# Nanobody variants against a helix-turn-helix transcriptional regulator from Eubacteriales

Target sequence: MEFNERLRYLIDCEEIKIKDLAPKLCLSASTLSNYTQGIREPDYDTLRRIADYFGVSIDYLLGHKSPVTDDERQLLALFRSFTPSQRRLLLEQAELLTHYKIKLDD

Starting nanobody (numbered sequentially, like the target): EVQLVESGGGLVQPGGSLTLSCAASGFIFSLYWMAWYRQAPGKKRELVAGINSRGGTHYMDSVKGRFTISRDNAKNSVYLQMNSLRAEDTAVYYCAAENPADGYQNYWGQGTLVTVSS

In silico complex, binder last:
């Protein structure tokens, strides 16, 4: 998915009009519309503001696949869903594994 | 292990309706953005509809007003209601999941075939 389509996706999901979003991003409505149509690309500062507004990563906006493995993504998703107490317990159990050599499978 | 299992595909006449379902497991469903993609023979896979973790939706222009995406977090499921079906909607439909806050990756189902033909 190209940057302009990702931006349209984010705008549609928030149900915000370009005229209302543009000033929140420090843009004219014309400039923001050009980004959604793929006519122009934002500079780095504008890209950061877009990412911050929608709560997404720069990697998402640019379609850059991270080298993070599927196991790592699942662990992070679970961790972020945990309460502070659950996170502490998980970290304590993970540390215990570093002190014991467990050979279950090759 | 992440699993996305689509169902509900089949043969339908033009103007008909189908409901696609996707059952998810192996991840925290309520945190993920869900989507339907489709791929017709010889064509690129295209985004049909998406629904974020807060229930916000997006549709490709050609299906807007005819298709409705929804999710049920209690059942770990996402749905695509397809109405007023046309021959150009014939494709294999794929369920996909992504978490944009953690980096970009789509998890994919195996697909379900929708054929719109008289």
């Amino acid at each position: 998915m190209e940057f302009n389509e990702r931006l349209r996706y984010l705008i549609d999901c928030e149900e915000i009009k370009i005229k209302d979003l543009a000033p929140k991003l420090c843009l004219s409505a014309s400039t923001l519309s050009n980004y959604t149509q793929g006519i122009r690309e934002p500079d780095y500062d504008t890209l950061r503001r877009i990412a911050d507004y929608f709560g997404v990563s720069i990697d998402y906006l640019l379609g850059h696949k991270s080298p993070v493995t599927d196991d790592e993504r699942q662990l992070l998703a679970l961790f972020r869903s945990f309460t502070p107490s659950q996170r502490r317990l998980l970290l304590e159990q993970a540390e215990l594994l570093t002190h014991y050599k467990i050979k279950l499978d090759d | 292990e992440v699993q996305l299992v689509e169902s509900g595909g089949g043969l339908v006449q033009p103007g008909g309706s189908l409901t696609l379902s996707c059952a998810a497991s192996g991840f925290i469903f309520s945190l993920y953005w869900m989507a339907w993609y489709r791929q017709a023979p010889g064509k690129k896979r295209e985004l049909v509809a998406g629904i974020n973790s807060r229930g916000g939706t997006h549709y490709m222009d050609s299906v807007k007003g005819r298709f409705t995406i929804s999710r049920d977090n209690a059942k770990n499921s996402v749905y695509l209601q397809m109405n007023s079906l046309r021959a150009e909607d014939t494709a294999v439909y794929y369920c996909a999941a992504e978490n944009p806050a953690d980096g970009y990756q789509n998890y994919w189902g195996q697909g379900t075939l929708v054929t719109v033909s008289s």

All structures and outcomes below came from computational prediction, and none was measured in an assay.

## The surface around target Y9 and Y60

E98F, in CDR3, was predicted to impair binding relative to the starting design. The glutamate had only grazed target Y60, whereas the phenylalanine lay against both Y9 and Y60. However, binder L47 lost its contact with target M1, and binder Y104 lost its hydrogen bond to target R6. These losses may have outweighed the added aromatic packing.

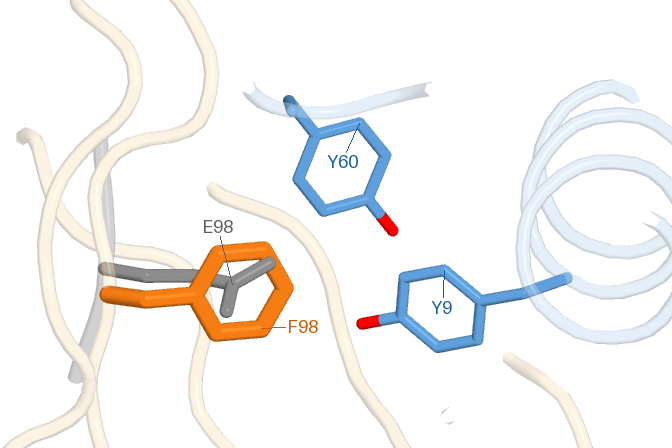
E98F beside target Y9 and Y60, with the old side chain in gray, the new one in orange and target residues in blue. Throughout, dashed lines are the polar contacts of just the one model drawn; the description keeps to bonds found in a majority of the models.

With G50W, in CDR2, the modelled interaction became far weaker. The glycine had sat just within reach of target Y9, and the variant could not be placed reliably on the target. There may be no room for an indole here, although no new contacts were available to confirm this.

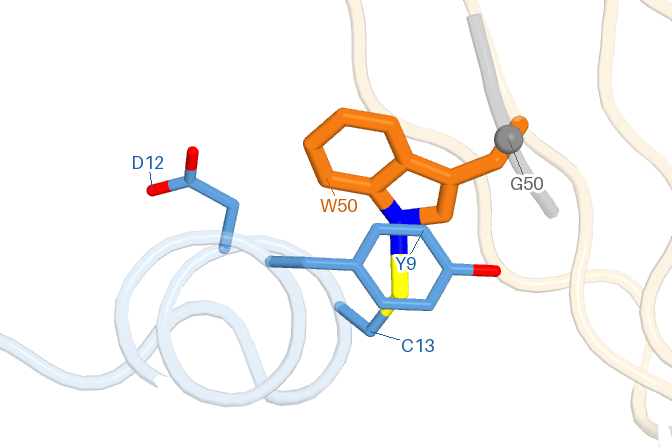
G50W with target Y9, D12 and C13.

W33D+Y104P came out ahead in the prediction and became the best design so far. In CDR1, the tryptophan's packing against target Y9 and L10 gave way to a hydrogen bond from the aspartate to Y9. In CDR3, the tyrosine had touched target R6 and Y60 and hydrogen-bonded to R6, while the proline settled against D59, G63, H64 and K65. The backbone of binder G26 also gained a hydrogen bond to target Q74, and binder E98 packed against target Y60. Proline may hold the loop in a suitable shape, but neither change was tested alone.

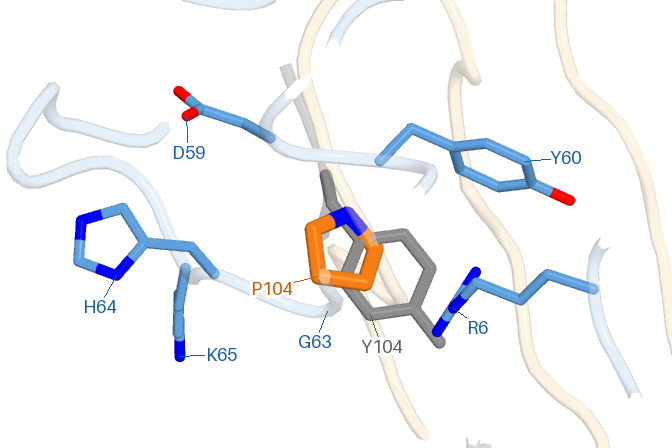
Y104P among target R6, D59, Y60, G63, H64 and K65.

## CDR3 and the target helix from D70 to S81

D102L was predicted to stabilize the complex and was carried forward. The aspartate had formed a salt bridge with target R80; the leucine instead rested against R73, L76 and A77 on the same helix. These residues, including the aliphatic stem of the arginine, offer a nonpolar patch. Covering it was apparently worth more than the salt bridge and a hydrogen bond from binder E98 to target Y60, which was also lost.

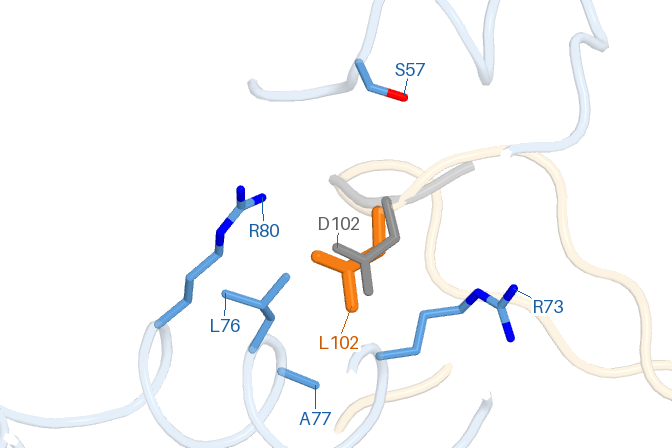
D102L with target S57, R73, L76, A77 and R80.

Predicted binding was reduced by G103F, at the next position in the loop. The glycine backbone had hydrogen-bonded to target S57. The phenylalanine lacked that bond and contacted target S66, V68 and R73, while the backbone of binder L102 bonded to S57 instead. This exchange suggested that the loop had shifted to accommodate the ring.

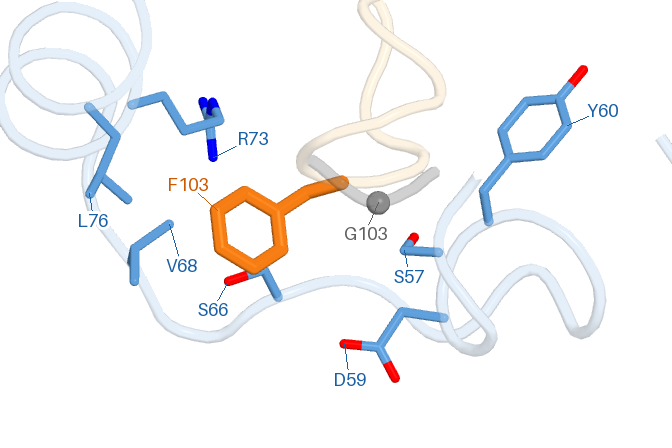
G103F with target S57, D59, Y60, S66, V68, R73 and L76.

N106K+Y107W strengthened the modelled interaction, and both changes were kept. The tryptophan retained the tyrosine's contact with target D70, added a hydrogen bond to it and reached Q74, as suits a larger ring with an NH donor. The asparagine had no consistent partner, and the lysine brought a positive charge near target R6, which would ordinarily be unfavorable. Contacts of binder H58 with target R8 and binder E98 with target Y60 disappeared. The contacts pointed to the tryptophan as the likelier source of the gain, but no variant separated the two.

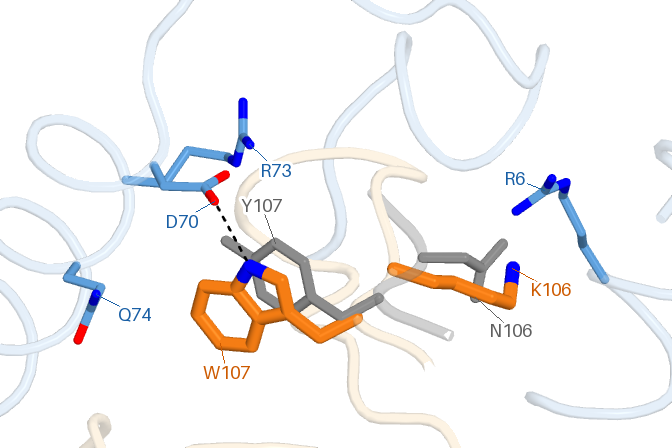
N106K+Y107W near target R6, D70, R73 and Q74.

## CDR1 and CDR2 at the target's N-terminal helix

D33W+G56R came out behind the best design so far in the prediction. Restoring the tryptophan replaced the hydrogen bond to target Y9 with packing against Y9 and L10, and binder L47 also met Y9. In CDR2, the glycine had only brushed target C13; the arginine hydrogen-bonded to the C13 backbone, lay along C13 and E15, and formed a salt bridge with E15. These apparently favorable contacts did not explain the result.

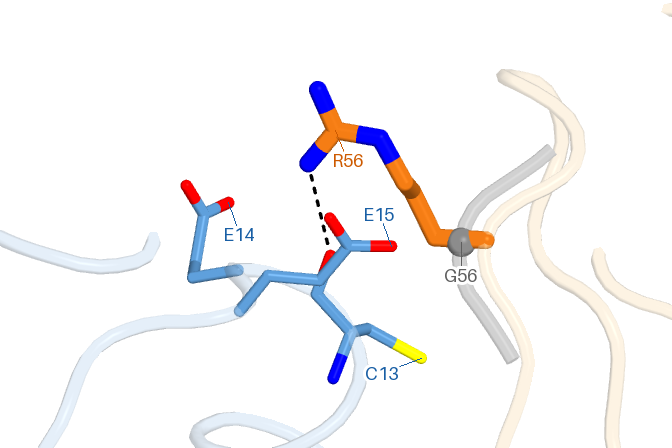
G56R beside target C13, E14 and E15.

Y32M+H58W was predicted to destabilize the complex severely. In CDR1, the tyrosine had leaned on target A77, but the methionine found no lasting contact. In CDR2, the tryptophan kept the histidine's packing against target Y9 and D12 without its hydrogen bond to D12. Binder L31, D33 and L47 also lost their respective interactions with target A77, Y9 and M1. New contacts, including a hydrogen bond from binder N52 to target E14, evidently did not compensate for disturbances along both target helices.

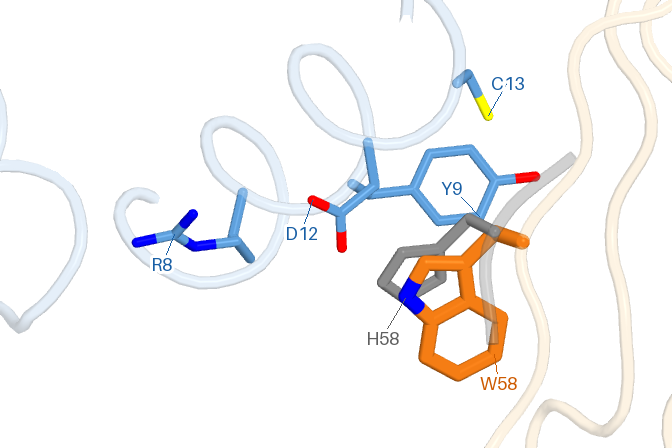
H58W with target R8, Y9, D12 and C13.

## The center of CDR3

G103L made the modelled interaction much weaker. The glycine's backbone hydrogen bond to target S57 was lost, and the leucine touched only target V68. Its neighbors loosened too: binder L102 left target R73, and binder P104 left target G63 and H64. Despite gains elsewhere, such as a salt bridge between binder E98 and target R6, a side chain at position 103 again appeared to disturb the fit of the loop.

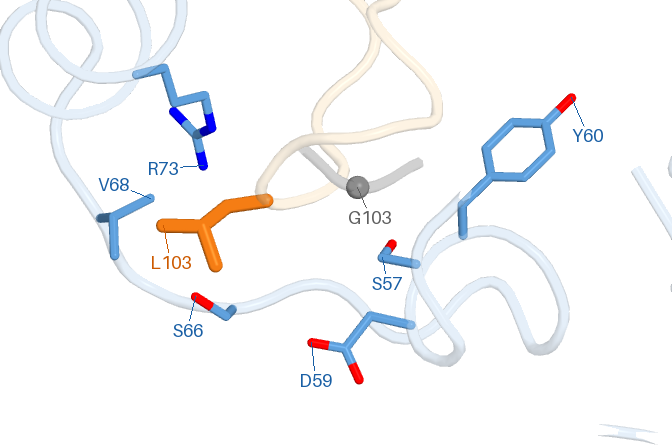
G103L among target S57, D59, Y60, S66, V68 and R73.

L102F+Q105Y reduced predicted binding. The phenylalanine covered target R73, L76 and A77, as the leucine had, and extended to R80. The tyrosine preserved the glutamine's contacts with target K65, R73 and the S66 backbone, and added another hydrogen bond to S66. Binder E98 gained contacts with target R6 and Y60, but the backbone of binder A101 lost its hydrogen bond to target R80, possibly because the phenyl ring crowded that arginine.

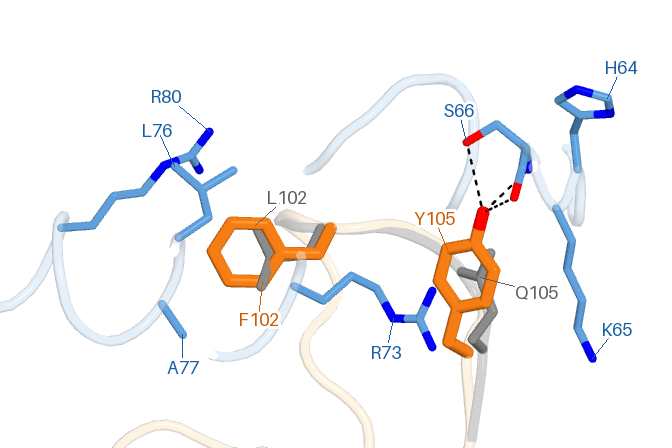
L102F+Q105Y with target H64, K65, S66, R73, L76, A77 and R80.

L102F+Q105N fell behind the best design so far in the prediction. The shorter asparagine held on to target K65 and the S66 backbone but no longer reached R73. The phenylalanine again touched target R80, and the bond from binder A101 to R80 again disappeared. This repetition suggested a cost of the larger residue at position 102, although L102F was never tested alone.

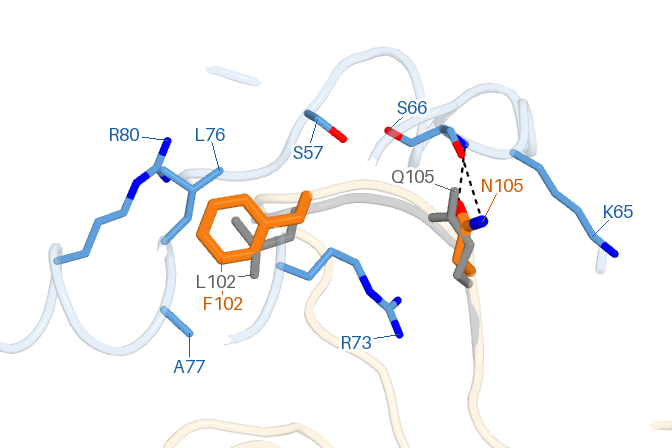
L102F+Q105N with target S57, K65, S66, R73, L76, A77 and R80.

## CDR1 beside target Q74 to S81

L31I left predicted binding essentially unchanged, and the leucine was retained. It had contacted target A77 and S81, whereas the isoleucine reached only A77. Either aliphatic shape seemed adequate here, and the S81 contact probably contributed little.

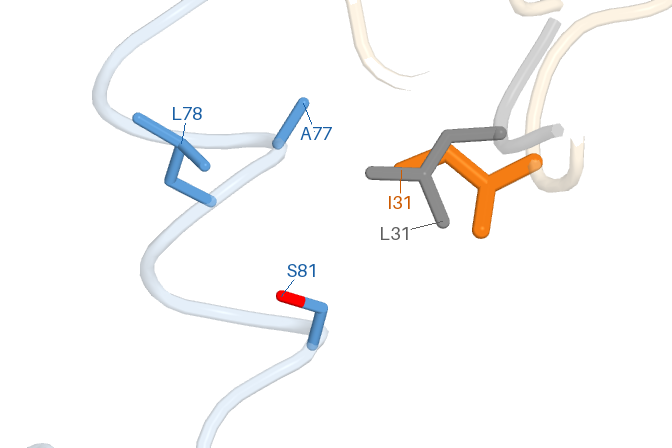
L31I beside target A77, L78 and S81.

F27Y came out about level in the prediction and was not adopted. Both rings made only glancing contact with target Q74, consistent with a peripheral position where the added hydroxyl found no partner on the target.

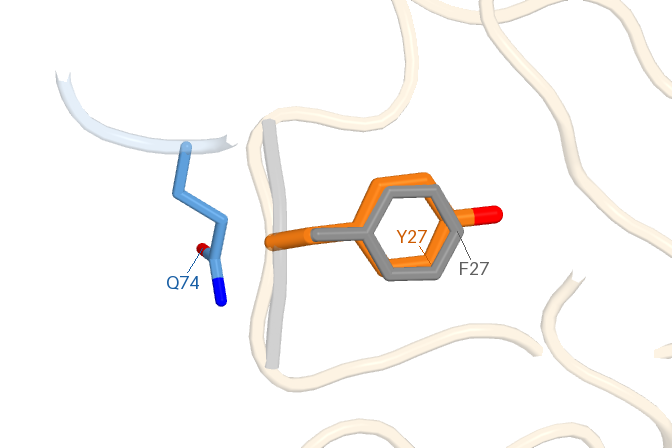
F27Y next to target Q74.

## Positions facing target Y9, S57 and Q74

With H58Y+E98Y, the modelled interaction was about as strong as before, and neither change was kept. Binder Y58 contacted target R8, Y9 and D12 but lacked the histidine's hydrogen bond to D12. Binder Y98 replaced marginal contacts to target R6 and Y60 with packing against Y9 and Y60 and a hydrogen bond to Y9. Binder L47 also reached target E5, and binder K106 was no longer close to target R6. Gains and losses may have cancelled.

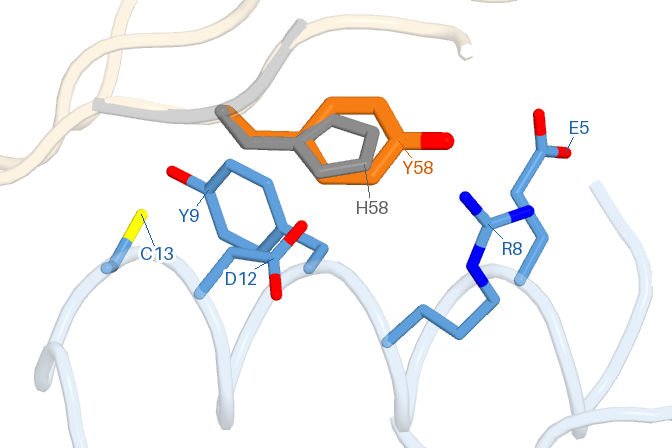
H58Y with target E5, R8, Y9, D12 and C13.

G50S+G103I was predicted to impair binding greatly. It removed both the glycine next to target Y9 and the glycine whose backbone bonded to target S57. No dependable arrangement of the complex emerged, so the new side chains could not be assigned contacts. Both positions had tolerated larger residues poorly, and either change could have been responsible.

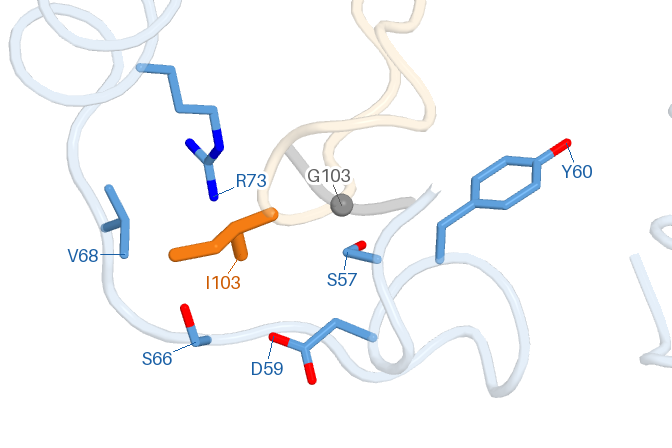
G103I with target S57, D59, Y60, S66, V68 and R73.

G26E+G103E came out far behind in the prediction. In CDR1, position 26 went from a faint contact with target Q74 to a backbone hydrogen bond. Binder E103 formed a salt bridge with target R73 and a hydrogen bond to S66, but the backbone bond to target S57 passed to binder L102. Binder Q105 also lost its hold on target K65 and the S66 backbone. Even a complementary charge seemed unable to make up for rearranging the loop, though a cost from G26E could not be excluded.

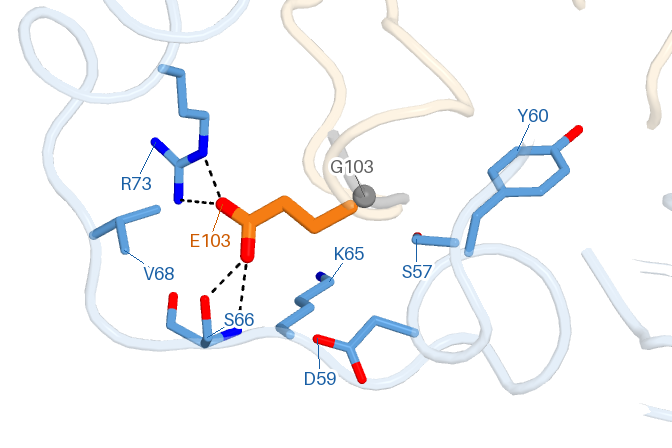
G103E among target S57, D59, Y60, K65, S66, V68 and R73.

## The interface as a whole

The best design overall carried W33D+D102L+Y104P+N106K+Y107W. Its predicted binding was greatly improved over the start, and its interface was modelled with confidence.

Final nanobody sequence: EVQLVESGGGLVQPGGSLTLSCAASGFIFSLYDMAWYRQAPGKKRELVAGINSRGGTHYMDSVKGRFTISRDNAKNSVYLQMNSLRAEDTAVYYCAAENPALGPQKWWGQGTLVTVSS

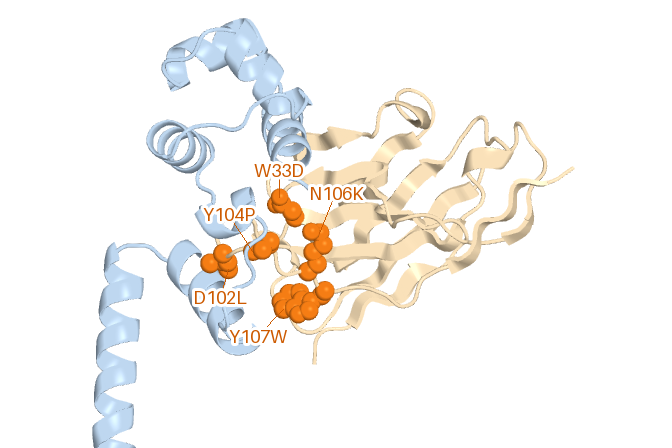
The whole final complex, with the target in pale blue, the binder in pale orange and side chains that differ from the start as orange spheres.

The predictions favor an interface carried by a closely fitted CDR3. Binder P100 lies against target V56 and Y60, the backbones of binder P100 and G103 bond to target S57, and that of binder A101 bonds to target R80. Position 102 favors leucine over aspartate against the nonpolar patch of target R73, L76 and A77, the only gain traced to a single change. Proline at 104, against target D59, Y60 and G63 to K65, and tryptophan at 107, against target D70 and Q74, were each favored as part of a pair. Glutamine at 105 spans target K65, S66 and R73.

Around this loop, the favored design meets the N-terminal helix largely with polar side chains: binder D33 and H58 hydrogen-bond to target Y9 and D12, and binder R54 and D61 form salt bridges with target E14 and R8. Aliphatic or aromatic residues at binder positions 28, 31 and 32 cover target A77 and L78.

The predictions argue most strongly against replacing the binder glycines at 50 and 103. They also disfavor phenylalanine at 98, the pairs Y32M+H58W and D33W+G56R and, less certainly, phenylalanine at 102. Extra side-chain contacts were a poor guide by themselves, particularly when they came at the expense of the backbone hydrogen bonds of CDR3.